Designing a minibinder against a bacterial host attachment protein

The target is a bacterial host attachment protein, or possibly one domain of it. The site is a largely helical surface bordered by loops.

Target sequence: MKPTKTCILVADGARARVYLNDGPGHGISELKQYAREIDLKASRDIDADRPGRTFDSGGQGRHAKEKPTDSQRHAKDEFARELAETINAAITAGEFDRLVLVAPPATLGDLRQHLSKQSAGKIHGEIAKNLTQAGDEEILAQLGSVLAV

Starting design, a helical minibinder of 71 residues: SERRRYEREYEANGERGEAFRRRLLERLRELRAEGTPRSRRAERRLARAASGDGESYTEREERLERLIRQQ

The predicted pose of the binder on its target:
Amino acid sequence: MKPTKTCILVADGARARVYLNDGPGHGISELKQYAREIDLKASRDIDADRPGRTFDSGGQGRHAKEKPTDSQRHAKDEFARELAETINAAITAGEFDRLVLVAPPATLGDLRQHLSKQSAGKIHGEIAKNLTQAGDEEILAQLGSVLAV
Amino acid sequence: SERRRYEREYEANGERGEAFRRRLLERLRELRAEGTPRSRRAERRLARAASGDGESYTEREERLERLIRQQ
């Protein structure tokens, strides 16, 4: 009998790791090709360094009035969207049978917004915690509430 | 309903659907393994295209096969 493959996404607004469980008692192993991280601070520095940013040729106020929180919010949403699209593609390709989401509530909401109906239908469990900085053993222990690892 | 239609299309695409899914997975794995900025941009584009809802199963396969060939 073919083992059930569970994708375990551990993420927040800036970092993500993916683990595989391929059967009860098999534990988890990281799929490092899925690991991703963004630098939320860099988006503001790029806008601030452009020559001429302090003027408006069209008569509008400065475009530099765009706030750092607006740029970071966009970056976090785009990060969640790209994570979801990566998961959706993996599900479409038949790489995983089930999905477990481990993320803070805001990130869970963002992910659910961008997951396809096919992927959402494969959600086996959710853990509303930021475990992106946790070691593998803590992640494994937390998974016991939603998955026979 | 539309859900039952998608399920019938999925079943009707048995061996062809499996071959398509295998090609897609292989291409995604290749792009992830390469790890260059160019390959990561290609992976994001393919993943976005593979992420769609609302298409028939056949329409999605045709669109994605075109993208796989272009890469």
């Amino acid at each position: 009998m073919k083992p059930t493959k569970t994708c375990i996404l551990v993420a927040d607004g800036a970092r993500a790791r993916v683990y595989l469980n391929d059967g009860p008692g098999h534990g988890i192993s990281e799929l490092k090709q899925y690991a991703r991280e963004i630098d939320l601070k860099a988006s503001r520095d790029i806008d601030a360094d452009r020559p001429g940013r302090t003027f408006d040729s069209g008569g509008q106020g400065r475009h530099a009035k765009e706030k750092p929180t607006d740029s970071q919010r966009h970056a976090k949403d785009e990060f969640a969207r790209e994570l979801a699209e990566t998961i959706n593609a993996a599900i479409t390709a038949g790489e995983f049978d089930r999905l477990v989401l481990v993320a803070p509530p805001a990130t869970l909401g963002d992910l659910r917004q961008h997951l396809s109906k096919q992927s959402a239908g494969k959600i086996h469990g959710e853990i509303a915690k930021n475990l992106t900085q946790a070691g593998d053993e803590e992640i494994l222990a937390q998974l016991g509430s939603v998955l026979a690892v | 309903s539309e859900r039952r239609r998608y399920e019938r299309e999925y079943e009707a695409n048995g061996e062809r659907g499996e071959a398509f899914r295998r090609r897609l997975l292989e291409r995604l794995r290749e792009l992830r393994a390469e790890g260059t900025p160019r390959s990561r941009r290609a992976e994001r584009r393919l993943a976005r295209a593979a992420s769609g809802d609302g298409e028939s199963y056949t329409e999605r396969e045709e669109r994605l096969e075109r993208l796989i060939r272009q890469q």

The binder's second and third helices lie against the target helix carrying E85, N88, A89, T92 and A93. The second also reaches target Q33, Y34 and E95, while the loop after the third meets target S116 and K117. Nothing here is measured in the lab: both the structures and the effects of the changes are predictions. Each step changes one binder residue in the best design so far, called the parent.

1. We begin with R to Y at position 29, in the second helix, where the arginine has no lasting contact with the target. Computed binding goes up sharply, and this design becomes the parent. Y29 lies against target Q33, Y34 and E95 and hydrogen bonds to Q33 and E95; binder S51 also gains a hydrogen bond to the backbone of target E85. A rigid ring with a polar tip probably bridges this patch better than a flexible arginine.

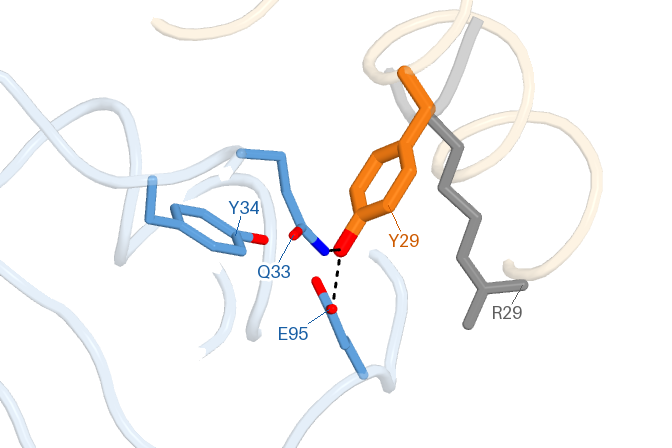
R to Y at position 29, with the old side chain gray, the new one orange, and target Q33, Y34 and E95 blue. In every panel, a dashed line is a polar contact in that particular model; the description keeps to bonds found in a majority of the models.

2. A turn further along comes R to M at position 32. The arginine rests on target Q33 and Y34, near the like charge of target R36. Computed binding holds about level, so the parent stays. Methionine keeps the packing and binder A47 now meets target E85, while binder Y29 trades its packing on target E95 for a hydrogen bond to target Y34. The long side chain seems to matter more here than its charge.

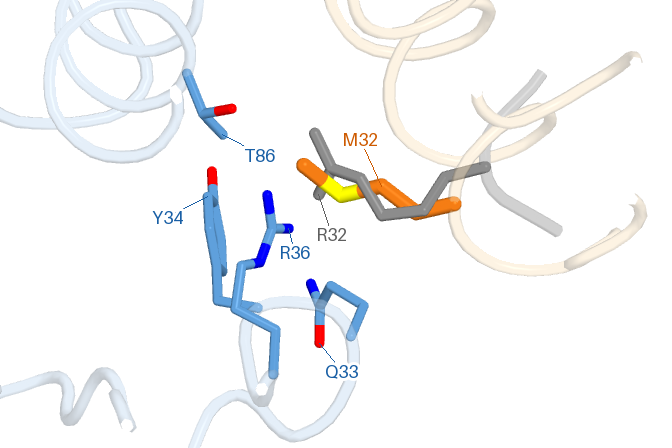
R to M at position 32, with target Q33, Y34, R36 and T86.

3. Next is L to F at position 25, where the second helix presses on target A93 and E95. Computed binding goes down steeply, and the binder can no longer be placed reliably. The likely reading is that a broad ring does not fit the space leucine fills.

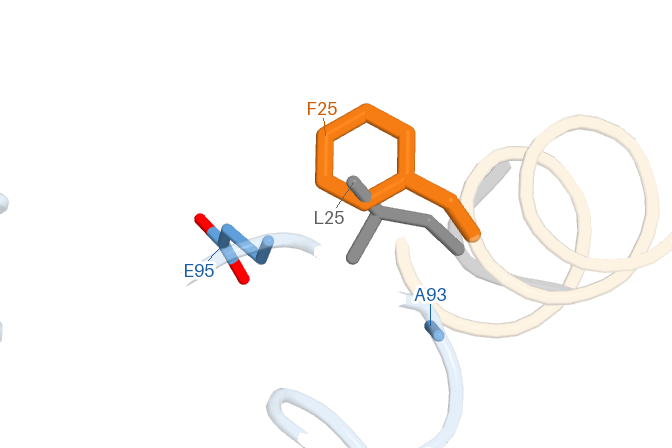
L to F at position 25, laid onto the parent's pose beside target A93 and E95.

4. In the fourth helix, L to N at position 64 replaces a residue that only grazes target T92. Computed binding drops a long way, leaving no dependable model of the complex. So slight a contact does not explain this. Leucine may help hold the binder's helices together, a job that suits polar asparagine poorly.

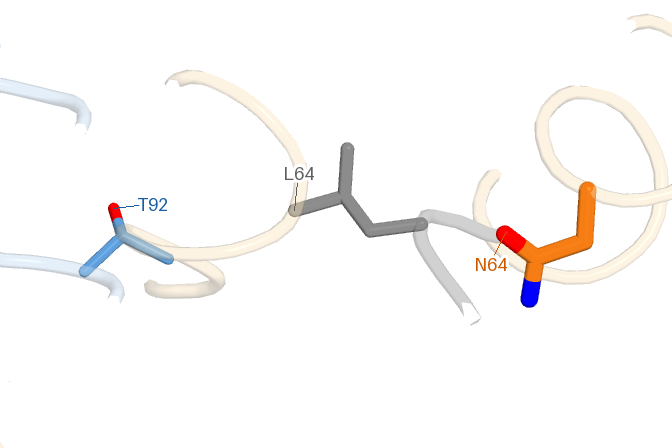
L to N at position 64, shown on the parent's pose near target T92.

5. The change L to Y at position 24 concerns a second-helix residue sitting on target T92 and A93. The result is a large fall in computed binding, with the docking uncertain. Tyrosine is probably too bulky for such a close approach, and its hydroxyl may find no partner.

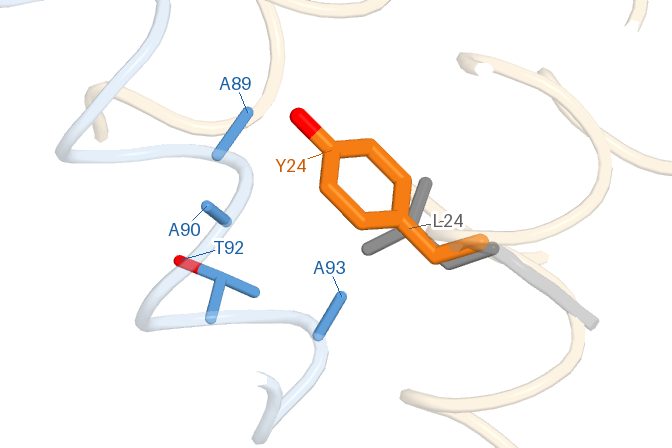
L to Y at position 24, overlaid on the parent's pose with target A89, A90, T92 and A93.

6. In the third helix we have A to P at position 50. The alanine nestles against target A89 and T92, and its backbone hydrogen bonds to T92. Computed binding goes down heavily, and no clear bound arrangement emerges. Proline lacks an amide hydrogen and constrains the backbone, so it plausibly distorts the helix just where the main chain meets the target.

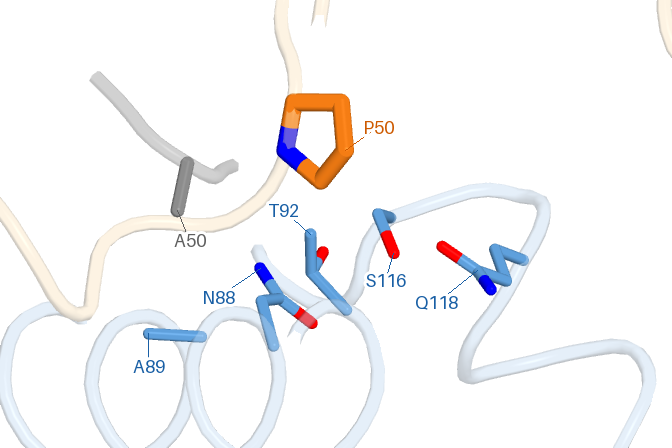
A to P at position 50, set on the parent's pose among target N88, A89, T92, S116 and Q118.

7. Back in the second helix, E to M at position 18 replaces a glutamate that forms a salt bridge with target K2. Computed binding is far lower, and the binder's placement is in doubt. Losing the charge pair may be responsible, though an effect on the binder's own fold is also possible.

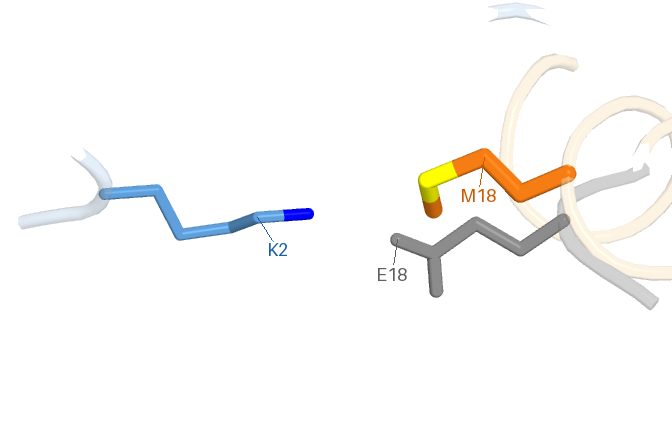
E to M at position 18, laid onto the parent's pose near target K2.

8. This step is L to Y at position 25, the leucine against target A93 and E95. Computed binding goes down sharply, without a trustworthy structure to inspect. Since phenylalanine fares similarly, the ring is a likelier cause than the hydroxyl.

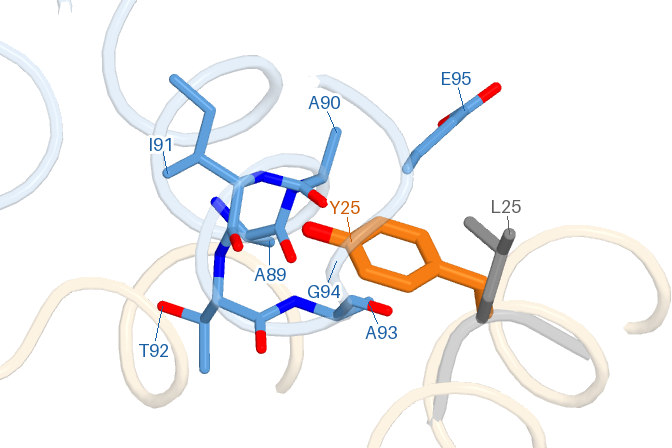
L to Y at position 25, shown on the parent's pose along target A89 through E95.

9. With S to F at position 51 we return to the third helix, where serine touches target N88 and hydrogen bonds to it and to the backbone of target E85. Computed binding falls greatly, and the complex is left unresolved. The phenylalanine side chain can make neither bond and probably crowds the target helix too.

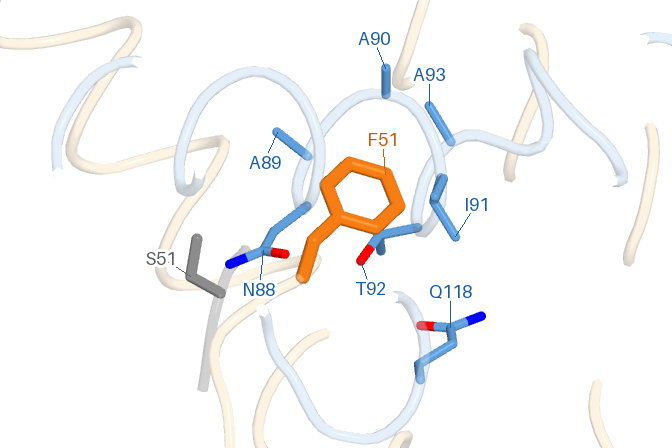
S to F at position 51, overlaid on the parent's pose with target N88 through A93 and Q118.

10. Nearby, A to R at position 49 alters a residue with no consistent target partner. Computed binding goes down a great deal, and the prediction offers no firm docking. Interface contacts give no explanation; perhaps a long, charged side chain disturbs the binder's own packing.

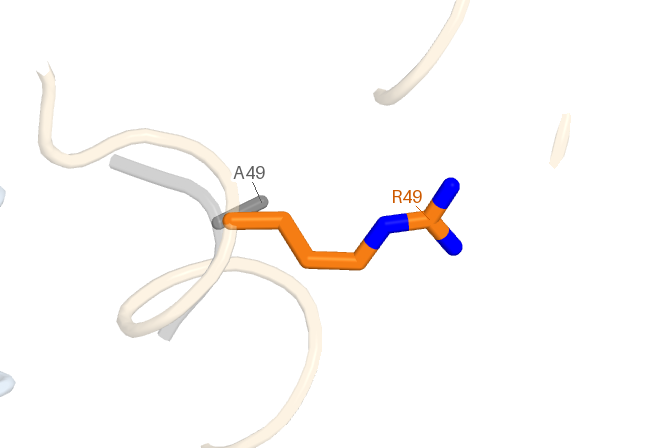
A to R at position 49, with no target residue close enough to draw.

11. In the following loop comes D to S at position 53. The aspartate lies against target S116 and K117 and hydrogen bonds to the K117 backbone. Computed binding goes down. Serine keeps no stable hold on the target, and target E85 loses its salt bridge with binder R48 and its backbone hydrogen bond with binder S51. Serine may be too short to anchor the loop, loosening the adjoining helix.

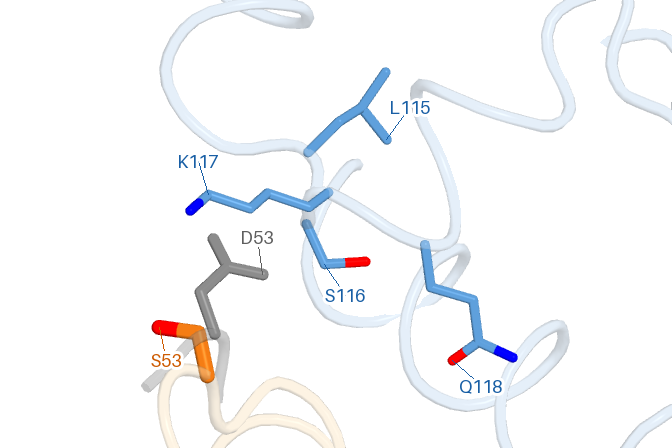
D to S at position 53, with target L115, S116, K117 and Q118.

12. The next change is R to I at position 21, a second-helix arginine lying across target T92 and A93. There is a steep loss of computed binding, and the binder's position becomes uncertain. Isoleucine, shorter and branched next to the backbone, probably cannot follow the surface as arginine's long chain does.

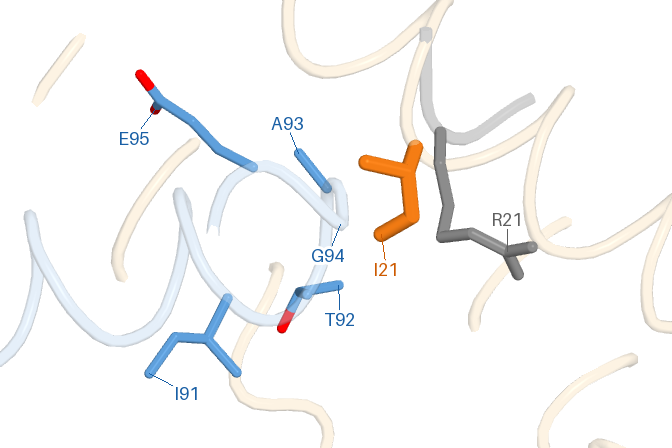
R to I at position 21, set on the parent's pose beside target I91 through E95.

13. In the third helix, A to V at position 47 enlarges a residue that just brushes target E85, T86 and A89. Computed binding goes up, and V47 joins Y29 in the parent. Valine settles against target E85 and A89, apparently filling a small gap. That seems to outweigh the loss of packing by binder Y29 on target Y34 and binder R48 on target E85, and of binder S51's bond to the E85 backbone.

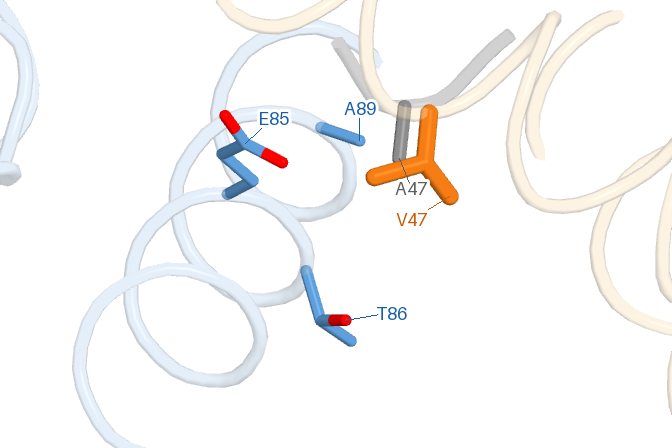
A to V at position 47, with target E85, T86 and A89.

14. Now comes D to I at position 53, replacing the loop aspartate that holds target S116 and K117. Computed binding goes down sharply. The binder shifts on the target, and I53 ends up against target T92. Branching next to the backbone may prevent the loop from taking its former shape.

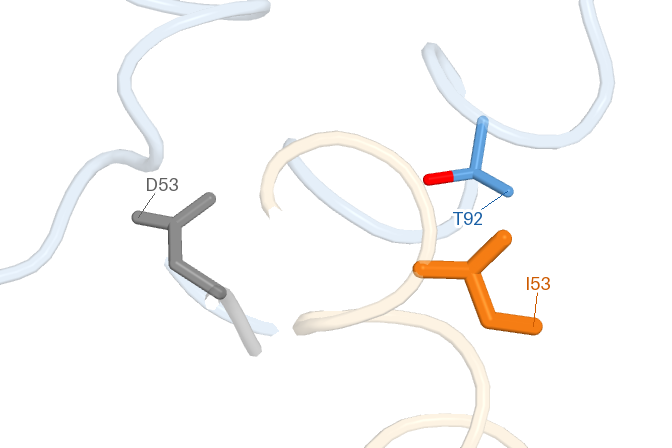
D to I at position 53, with the parent laid onto the new pose near target T92.

15. The change V to L at position 47 lengthens the side chain seated on target E85 and A89. Computed binding falls far below the parent's. Leucine touches target E85 and T86 but leaves A89. Binder Y29 moves its packing from target E95 to Y34, binder S51 stops packing against target E85, and binder Y6 gains a hydrogen bond to target Q118. Leucine probably overfills the gap and nudges the interface out of line.

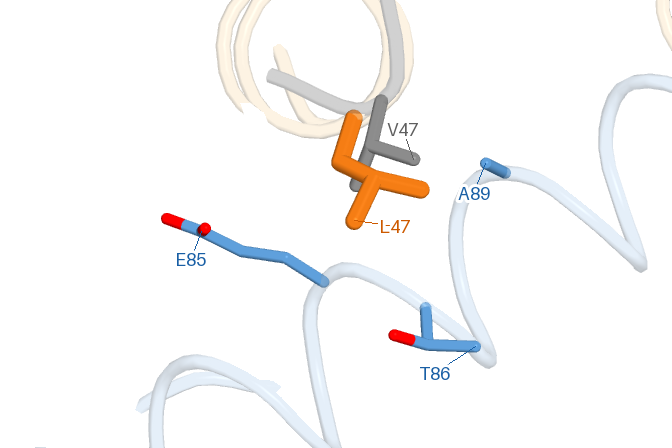
V to L at position 47, with target E85, T86 and A89.

16. In the second helix, L to R at position 28 replaces a leucine in light contact with target A89 and A93. Computed binding goes down heavily, with no reliable complex predicted. A large, charged side chain is probably hard to accommodate against these small nonpolar residues.

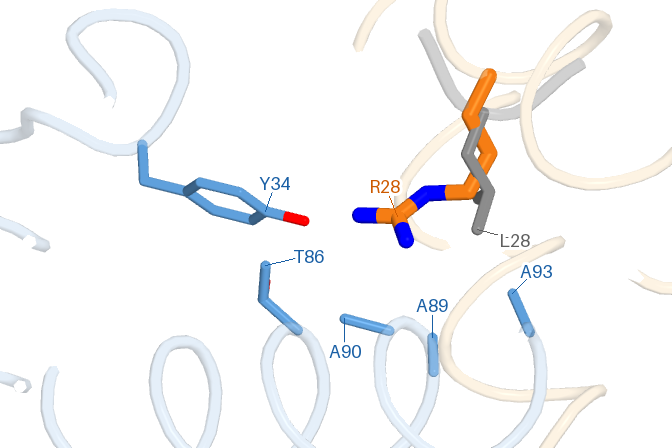
L to R at position 28, shown on the parent's pose with target Y34, T86, A89, A90 and A93.

17. This step is G to A at position 52, a loop residue with no persistent target contact. Computed binding goes up, and the change is carried forward. Alanine has no regular target partner either, so contacts do not account for the gain. It may stiffen the loop in a shape suited to the site.

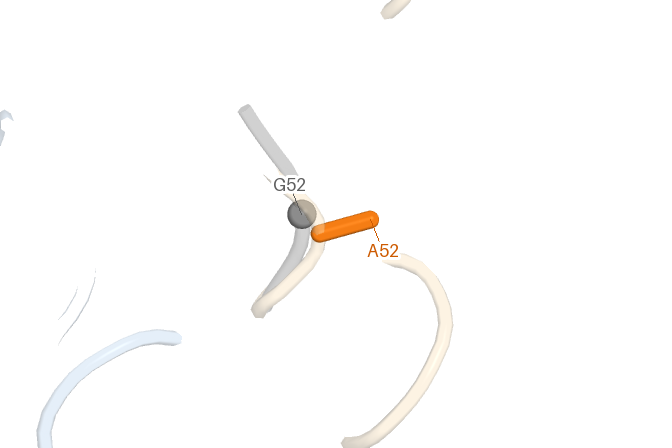
G to A at position 52, with no target residue near enough to show.

18. In the fourth helix, R to K at position 60 replaces an arginine that leans on target T92 and hydrogen bonds to target T92 and Q118. Computed binding rises, making this the parent. Lysine only skims T92, but binder Y10, in the first helix, now packs against it and hydrogen bonds to the backbone of target I91 and G94. The slimmer lysine seems to make room for the tyrosine.

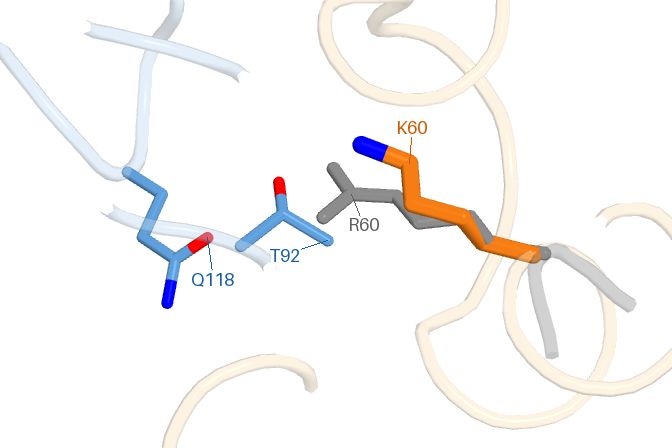
R to K at position 60, with target T92 and Q118.

19. With D to L at position 53, we revisit the aspartate that touches target S116 and K117 and bonds to the K117 backbone. Computed binding is essentially unchanged, and the parent keeps D53. Leucine rests on target S116 alone, while binder L28 loses its packing on target A89. The hydrogen bond thus appears dispensable in this parent. Leucine resembles aspartate in shape more than serine or isoleucine does, which may explain the difference, though those were tried in earlier parents.

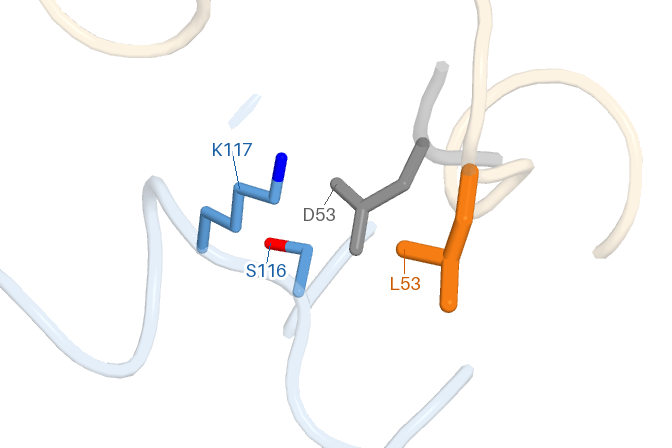
D to L at position 53, with target S116 and K117.

The best design comes from step 18 and carries Y29, V47, A52 and K60. Its computed binding is far above that of the starting design, and its interface is predicted with confidence.

Final sequence: SERRRYEREYEANGERGEAFRRRLLERLYELRAEGTPRSRRAERRLVRAASADGESYTEKEERLERLIRQQ

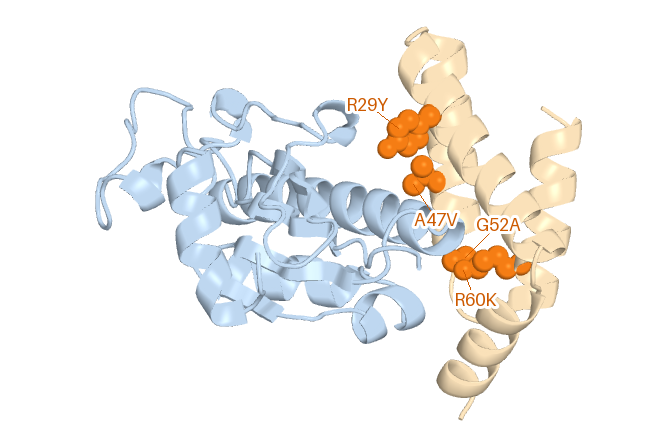
The final complex, with the target pale blue, the binder pale orange, and side chains that differ from the start as orange spheres.

The predictions favor a binder that fits closely over target A89, T92 and A93, using leucines at positions 24, 25 and 28, the long chain of R21 and a small alanine at 50. Size matters at binder position 47, where valine does better than alanine or leucine. Around this center they favor polar contacts: binder Y29 to target Q33 and E95, binder S51 to target N88, and binder Y10 to the target backbone, which comes with lysine at 60. In the binder's loop, alanine is preferred to glycine at 52, and aspartate or leucine serves at 53; position 32 accepts arginine or methionine.

The predictions argue against aromatic rings at binder positions 24, 25 and 51, arginine at 28 or 49, proline at 50, isoleucine at 21, and serine or isoleucine at 53. They also favor keeping binder E18 and L64, although neither is a main contact in the final interface.